Minibinder edits against a Hyphomicrobiales DUF6894 protein

The target is a DUF6894 domain-containing protein from Hyphomicrobiales, possibly just one domain of it.

Target sequence: MPRYFFHARVDGDLIPDREGFELRDADQAWRAATAVAVDLVEGESAGVALSIVIVVDDGAGNIVLEMPVSEAIASLDCPPRSN

Starting binder sequence: MSFRERLERRLERTFRRIEGLYERYGITREQQEMMRERYEELRREMVEEAERRLREREEEEEEEEEEEEREIREIAIFLYIMLQVFMLLLADSQ

Computed backbone of the complex, before any changes:
Amino acid sequence: MPRYFFHARVDGDLIPDREGFELRDADQAWRAATAVAVDLVEGESAGVALSIVIVVDDGAGNIVLEMPVSEAIASLDCPPRSN
Amino acid sequence: MSFRERLERRLERTFRRIEGLYERYGITREQQEMMRERYEELRREMVEEAERRLREREEEEEEEEEEEEREIREIAIFLYIMLQVFMLLLADSQ
Repeated sequence: MPRYFFHARVDGDLIPDREGFELRDADQAWRAATAVAVDLVEGESAGVALSIVIVVDDGAGNIVLEMPVSEAIASLDCPPRSN
Repeated sequence: MSFRERLERRLERTFRRIEGLYERYGITREQQEMMRERYEELRREMVEEAERRLREREEEEEEEEEEEEREIREIAIFLYIMLQVFMLLLADSQ
């Protein structure tokens, strides 16, 4: 199984995940990052949440995704809209 | 209160937030024990590393209470990420 590393960038400081997680694929990594971002928003002040980015790489130097926690805020508070 | 004590209090509070998610993700009692073991492992590693960095700063005559509080917050955020990803993998394995 591929291994993905979930780093935290907080106020521009990168805190590296040195162990990583064995996941099935990048889609599982994306779902995990999204779930974490949603729950971080609930537990942090808006100012702090805006400063957090979850950075996932594959251990070979390829960034698989970058998930600003603020994207979870937009997702949570978006009511249904008629066209 | 010492840096170590402030850090450990914040990490324990962070772990309690993770415990609040167990029902949502259907975390069994056995998995909760696995979560506690993982938390204890991560806590020891993070506290040890943070203390090493603090000693290096004291040798350079650096210190600021605000910098310590920022570091504690960053460590707690990272712990939360590590624990929640681990928890999601446990839940998916059921």

Every structure and every verdict on binding here comes from prediction, and none from measurement.

Step 1. With histidine in place of Tyr80 and phenylalanine in place of Leu88, both on the binder's third helix, the modelled interface improves. His80 keeps the tyrosine's contact with target Leu40 but lets go of Asp39, while the larger Phe88 extends from target Ala32 to Arg31. Either edit could be responsible, and both enter the parent sequence.

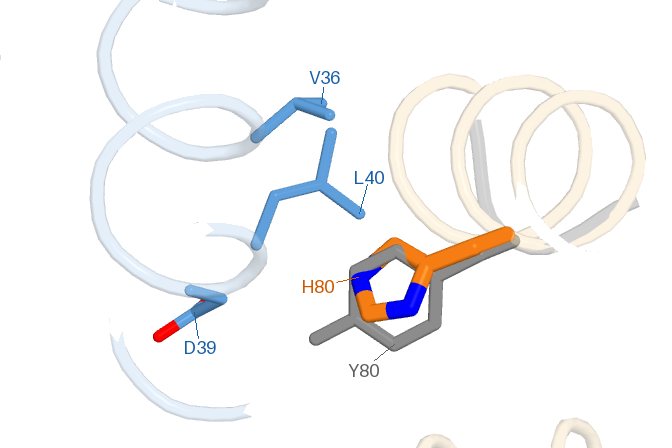
Histidine in place of Tyr80 near target Val36, Asp39 and Leu40, with the old side chain gray, the new one orange and target residues blue. The close-ups each come from a single predicted structure, whose polar contacts are dashed; the description keeps to bonds found in a majority of the models.

Step 2. Glutamine in place of both Glu74 and Met82, with histidine in place of Gln84, leaves the prediction essentially level. Gln74 replaces a likely repulsion from target Asp13 with a hydrogen bond, and Gln82 trades packing on target Phe6 for a bond to its backbone. His84 loses the glutamine's hydrogen bonds to target Ala35 and Asp39. Gains and losses may cancel, and the parent sequence stands.

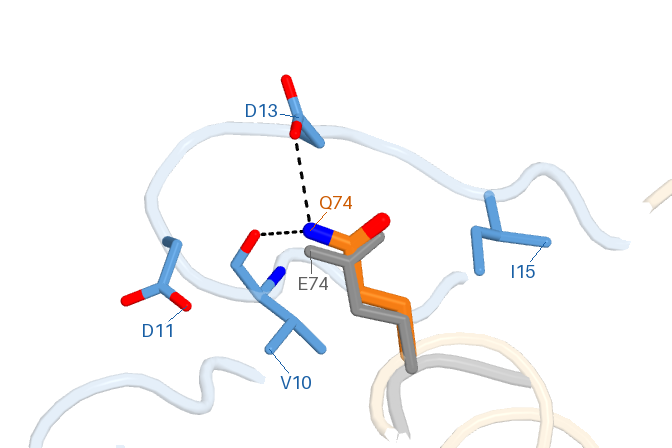
Glutamine in place of Glu74, with target Val10, Asp11, Asp13 and Ile15.

Step 3. Glutamine in place of Glu45, on the second helix, is disfavored by the calculation and dropped. Neither side chain touches the target consistently. Binder Phe78 slips off target Ala8, but the contacts offer no clear explanation.

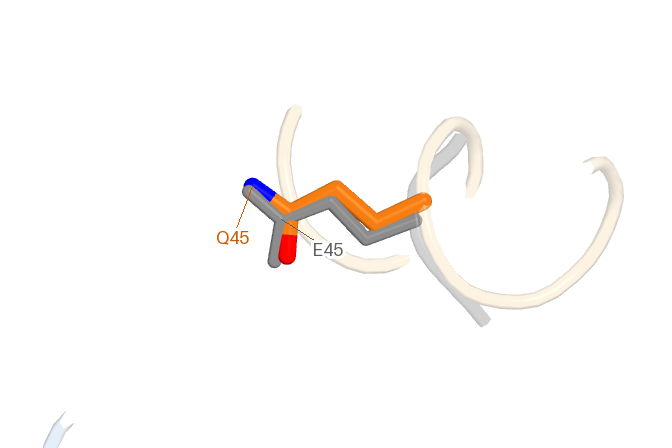
Glutamine in place of Glu45, with no target residue near enough to draw.

Step 4. Phenylalanine in place of His80, together with glutamine in place of Met82, is predicted to weaken binding. Phe80 adds target Asp39 to the Leu40 contact, but Gln82 retains only Phe21 of the methionine's target partners, losing Phe6 and Asp17. That loss is a plausible cause, and neither edit is kept.

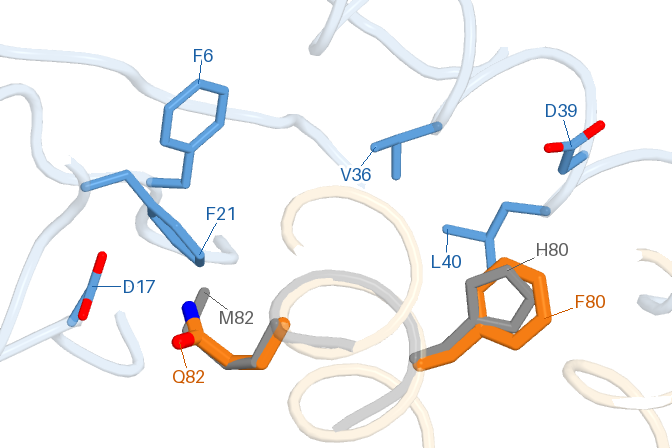
Phenylalanine in place of His80 and glutamine in place of Met82, with target Phe6, Asp17, Phe21, Val36, Asp39 and Leu40.

Step 5. With glutamine in place of Met82 alone, the modelled interface deteriorates. Again the glutamine reaches only target Phe21, without the backbone bond seen in step 2. An amide that gives up hydrophobic packing and finds no hydrogen bond is probably a poor exchange, so Met82 stays. This edit could suffice to explain step 4.

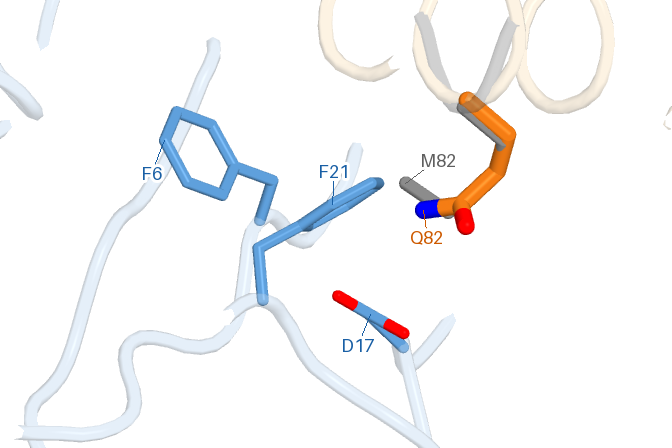
Glutamine in place of Met82, with target Phe6, Asp17 and Phe21.

Step 6. Proline in place of Phe78 is disfavored by the calculation. The aromatic ring covers target Ala8, Ile15, Pro16 and Asp17, whereas proline touches only Ile15. Proline also lacks the backbone NH that a helix needs and may distort this one. The parent sequence keeps Phe78.

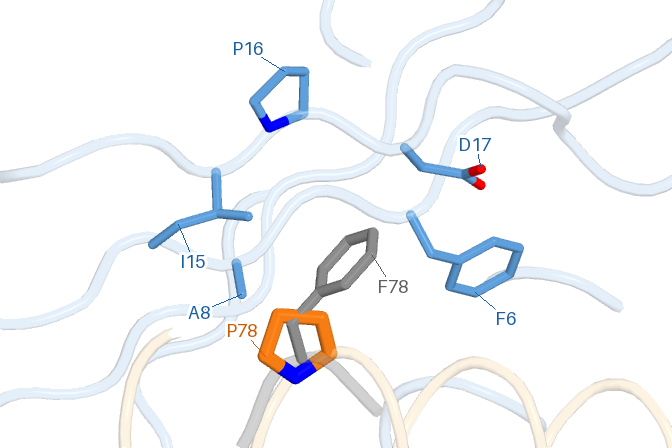
Proline in place of Phe78, with target Phe6, Ala8, Ile15, Pro16 and Asp17.

Step 7. Glutamine in place of Met82, histidine in place of Gln84 and glycine in place of Phe88 make no appreciable difference to the prediction. Glycine abandons target Arg31 and Ala32, but Gln82 bonds to the target's Phe6 backbone, and His84 lies against its Ala35, Val36 and Asp39. Something here apparently offsets the cost seen in step 5, though nothing is carried forward.

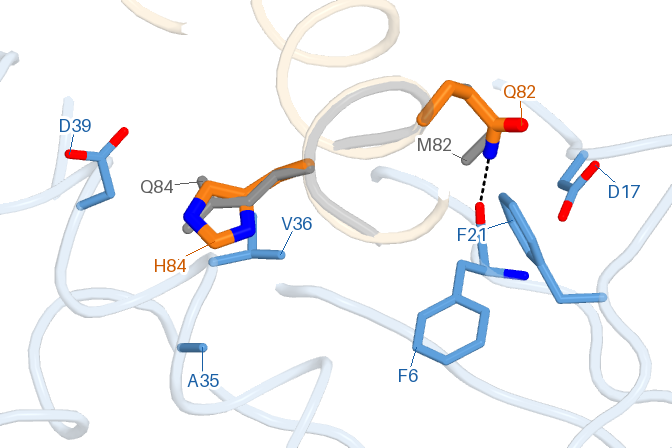
Histidine in place of Gln84 and glutamine in place of Met82, with target Phe6, Asp17, Phe21, Ala35, Val36 and Asp39.

Step 8. The calculation is indifferent to isoleucine in place of Leu89. Both isomers rest on target Phe21 and Leu23, and only the contact with Gln28 goes, suggesting that the hydrophobic partners matter more. Leu89 remains.

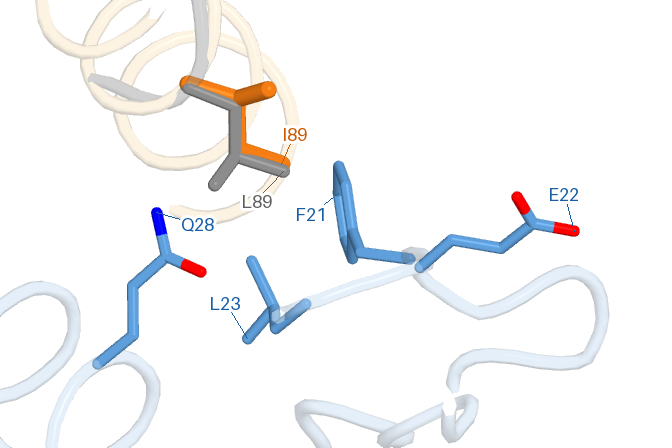
Isoleucine in place of Leu89, with target Phe21, Glu22, Leu23 and Gln28.

Step 9. Aspartate in place of Glu49 and glycine in place of His80 are predicted to weaken binding greatly, and are discarded. In the parent sequence, Glu49 on the second helix pairs with target Arg18, and His80 sits on target Leu40. The variant cannot be placed reliably, so its contacts are unknown. Glycine removes packing and tends to loosen helices, but the shorter acid could contribute too.

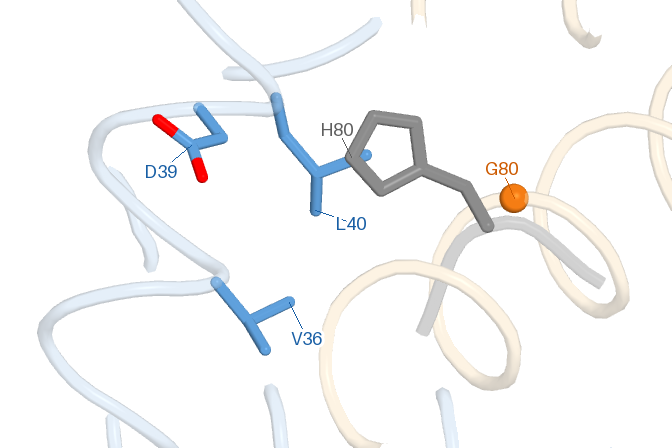
Glycine in place of His80, with target Val36, Asp39 and Leu40.

Step 10. Histidine in place of Gln84, by itself, is favored by the calculation and joins the parent sequence. It keeps the packing on target Val36 and Asp39 while losing the glutamine's hydrogen bonds. Binder His80 and Arg17 now bond to Asp39, as binder Arg24 lets go. The benefit may lie in this rearrangement around the target's carboxylate.

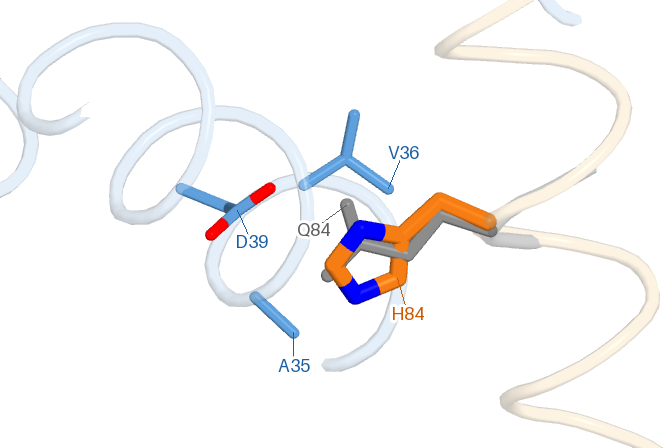
Histidine in place of Gln84, with target Ala35, Val36 and Asp39.

Step 11. Glutamine in place of both Glu74 and Met82, with aspartate in place of Phe88, is predicted to strengthen binding. Gln74 removes the negative charge beside target Asp13 and bonds to that residue and the Val10 backbone. Gln82 now finds polar partners in target Asp17 and the Phe6 backbone. Asp88 merely grazes the target helix that the phenylalanine leaned on. The edits cannot be credited separately, and all enter the parent sequence.

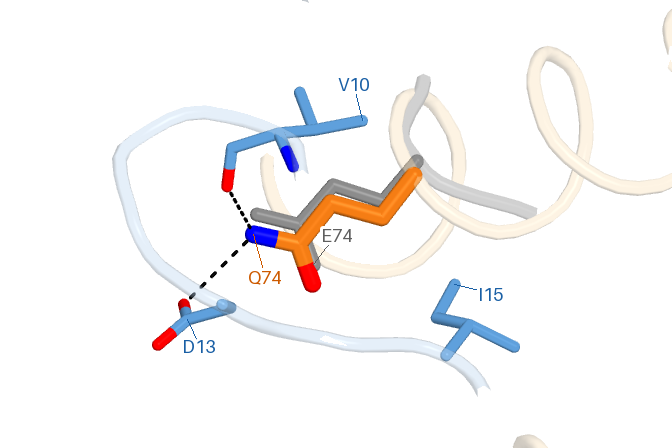
Glutamine in place of Glu74, with target Val10, Asp13 and Ile15.

Step 12. With glutamine in place of Phe78, the modelled interface holds steady. Of the ring's packing partners only target Ile15 remains, but the amide bonds to the backbone of target Phe6 and Ile15, while binder Gln82 loses its own bond to Phe6. Hydrogen bonding seems to compensate for lost packing, which proline could not offer. Phe78 is retained.

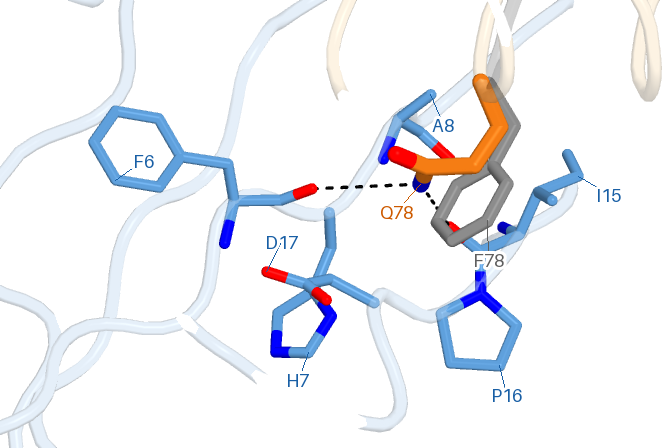
Glutamine in place of Phe78, with target Phe6, Ala8, Ile15, Pro16 and Asp17.

Step 13. Alanine in place of Ser93, near the binder's C terminus, is favored by the calculation and kept. Neither residue has a lasting target contact, so the contacts do not explain the gain. Alanine's greater liking for helices is one possibility.

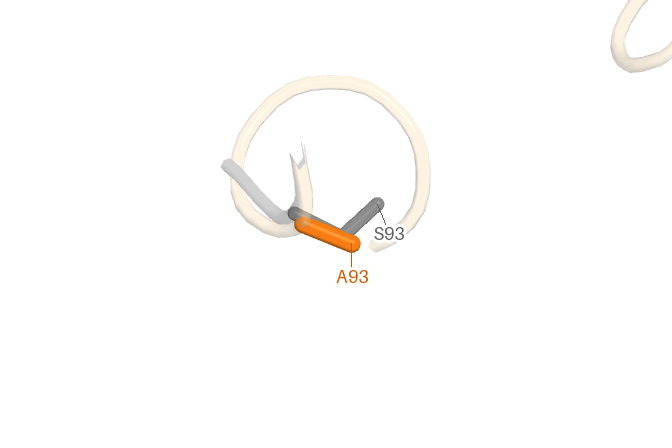
Alanine in place of Ser93, with no target residue within drawing range.

Step 14. Glycine in place of Asp92 leaves predicted binding about where it was, although the salt bridge to target Arg24 disappears. An ion pair at the end of a helix is probably well hydrated and worth little. The parent sequence is unchanged.

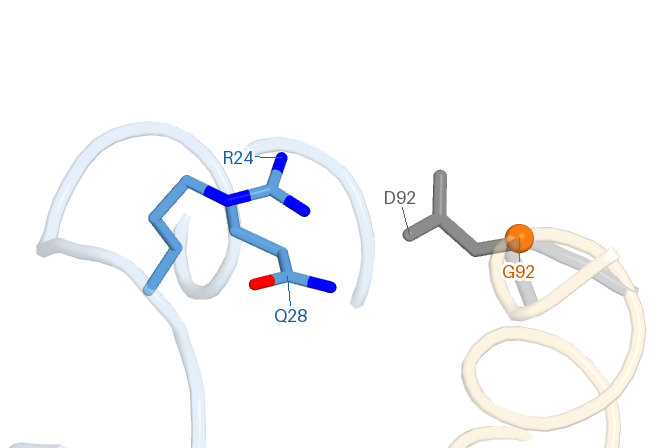
Glycine in place of Asp92, with target Arg24 and Gln28.

Step 15. With lysine in place of Gln74, the modelled interface deteriorates. Lysine forms a salt bridge with target Asp13 but loses the hydrogen bond to the target's Val10 backbone. The neutral amide's fit appears more valuable than an opposite charge, and Gln74 stays.

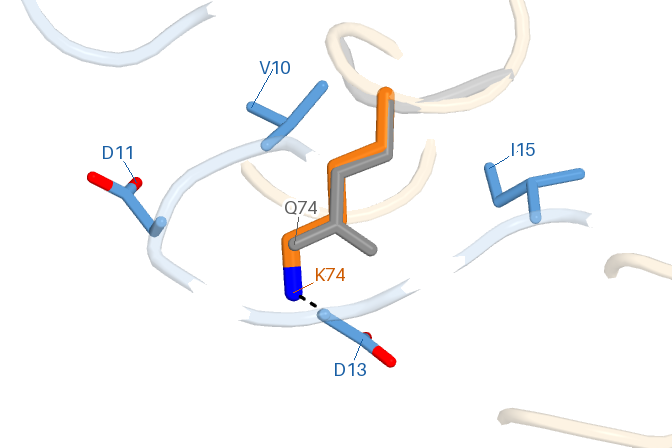
Lysine in place of Gln74, with target Val10, Asp11, Asp13 and Ile15.

Step 16. Glycine in place of Glu61, phenylalanine in place of His80 and valine in place of Ala91 are together predicted to strengthen binding. Loop position 61 and helix position 91 have no persistent target contact before or after. Phe80 gives up the histidine's bond to target Asp39 but spreads across Val36, Asp39 and Leu40. That broader packing is a likely contributor, though it is not tested alone. All three join the parent sequence.

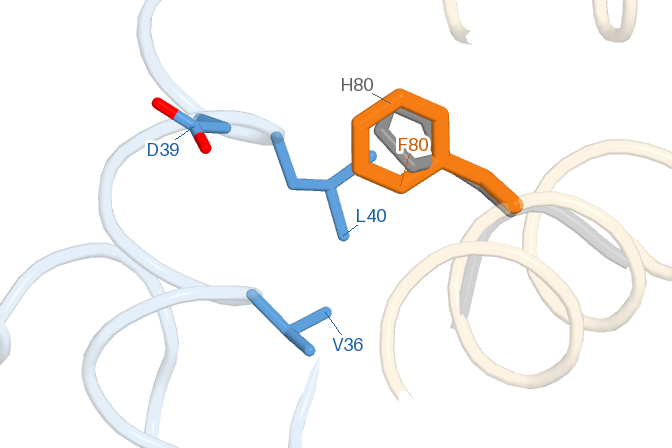
Phenylalanine in place of His80, with target Val36, Asp39 and Leu40.

Step 17. Glutamate in place of the binder's Arg24, serine in place of Phe80 and alanine in place of Gln82 are strongly disfavored by the calculation. The charge reversal on the first helix removes salt bridges to target Asp39 and Glu42. Ser80 bonds to Asp39 but leaves target Val36 and Leu40, and Ala82 reaches only target Phe21. The binder shifts on the target, the blame cannot be divided, and none is kept.

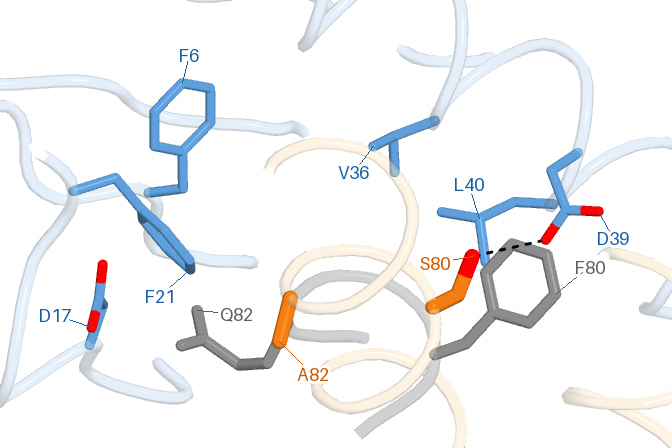
Serine in place of Phe80 and alanine in place of Gln82, with target Phe6, Asp17, Phe21, Val36, Asp39 and Leu40.

Step 18. Alanine in place of Asp92 is neither favored nor disfavored by the calculation. The salt bridge to target Arg24 and hydrogen bond to target Gln28 give way to a glancing contact with Gln28. As with glycine, these interactions seem dispensable, and the parent sequence stands.

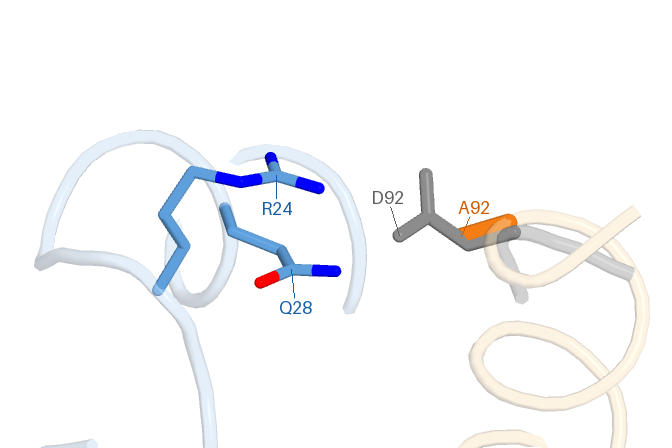
Alanine in place of Asp92, with target Arg24 and Gln28.

The best design is that of step 16, with a confidently modelled interface predicted to be far better than the starting one. It carries the edits Gly61, Gln74, Phe80, Gln82, His84, Asp88, Val91 and Ala93.

Final binder sequence: MSFRERLERRLERTFRRIEGLYERYGITREQQEMMRERYEELRREMVEEAERRLREREEEGEEEEEEEEREIRQIAIFLFIQLHVFMDLLVDAQ

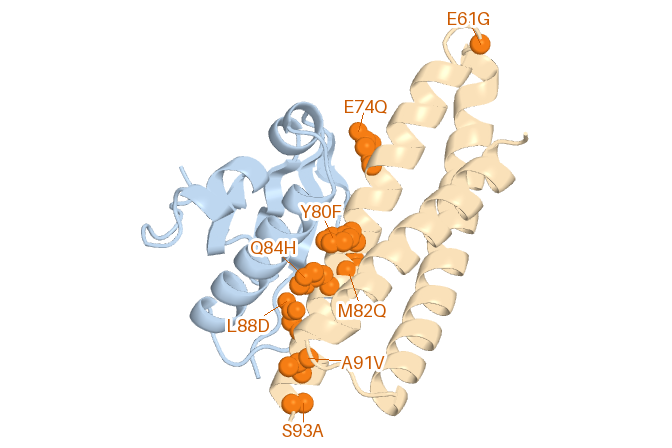
The final complex, with the target pale blue, the binder pale orange and side chains that differ from the start as orange spheres.

The predictions favor a binder whose third helix lays hydrophobic side chains along the target's strands and adjoining helix. Ile77, Ile81 and Val85, never edited, and Leu89 cover target Phe6, Ala8, Val10, Phe21, Leu23, Val36 and Ile52. Position 80 appears to want a ring against target Leu40, and position 78 a ring or a hydrogen-bonding amide beside target Ile15. Histidine is preferred at 84, by target Val36 and Asp39, and glutamine at 74, by target Val10 and Asp13. Glutamine at 82 seems acceptable only where it bonds to the target's backbone. Around this core, binder arginines at 17, 24, 38, 70 and 73 meet the target's acidic residues, while positions 88 and 92 look permissive.

The calculations argue against proline at 78, lysine at 74 and glutamine at 45. Less certainly, since these edits come in combinations, they warn against very small residues at 80 and against acids at binder positions 24 and 74, which face the target's carboxylates.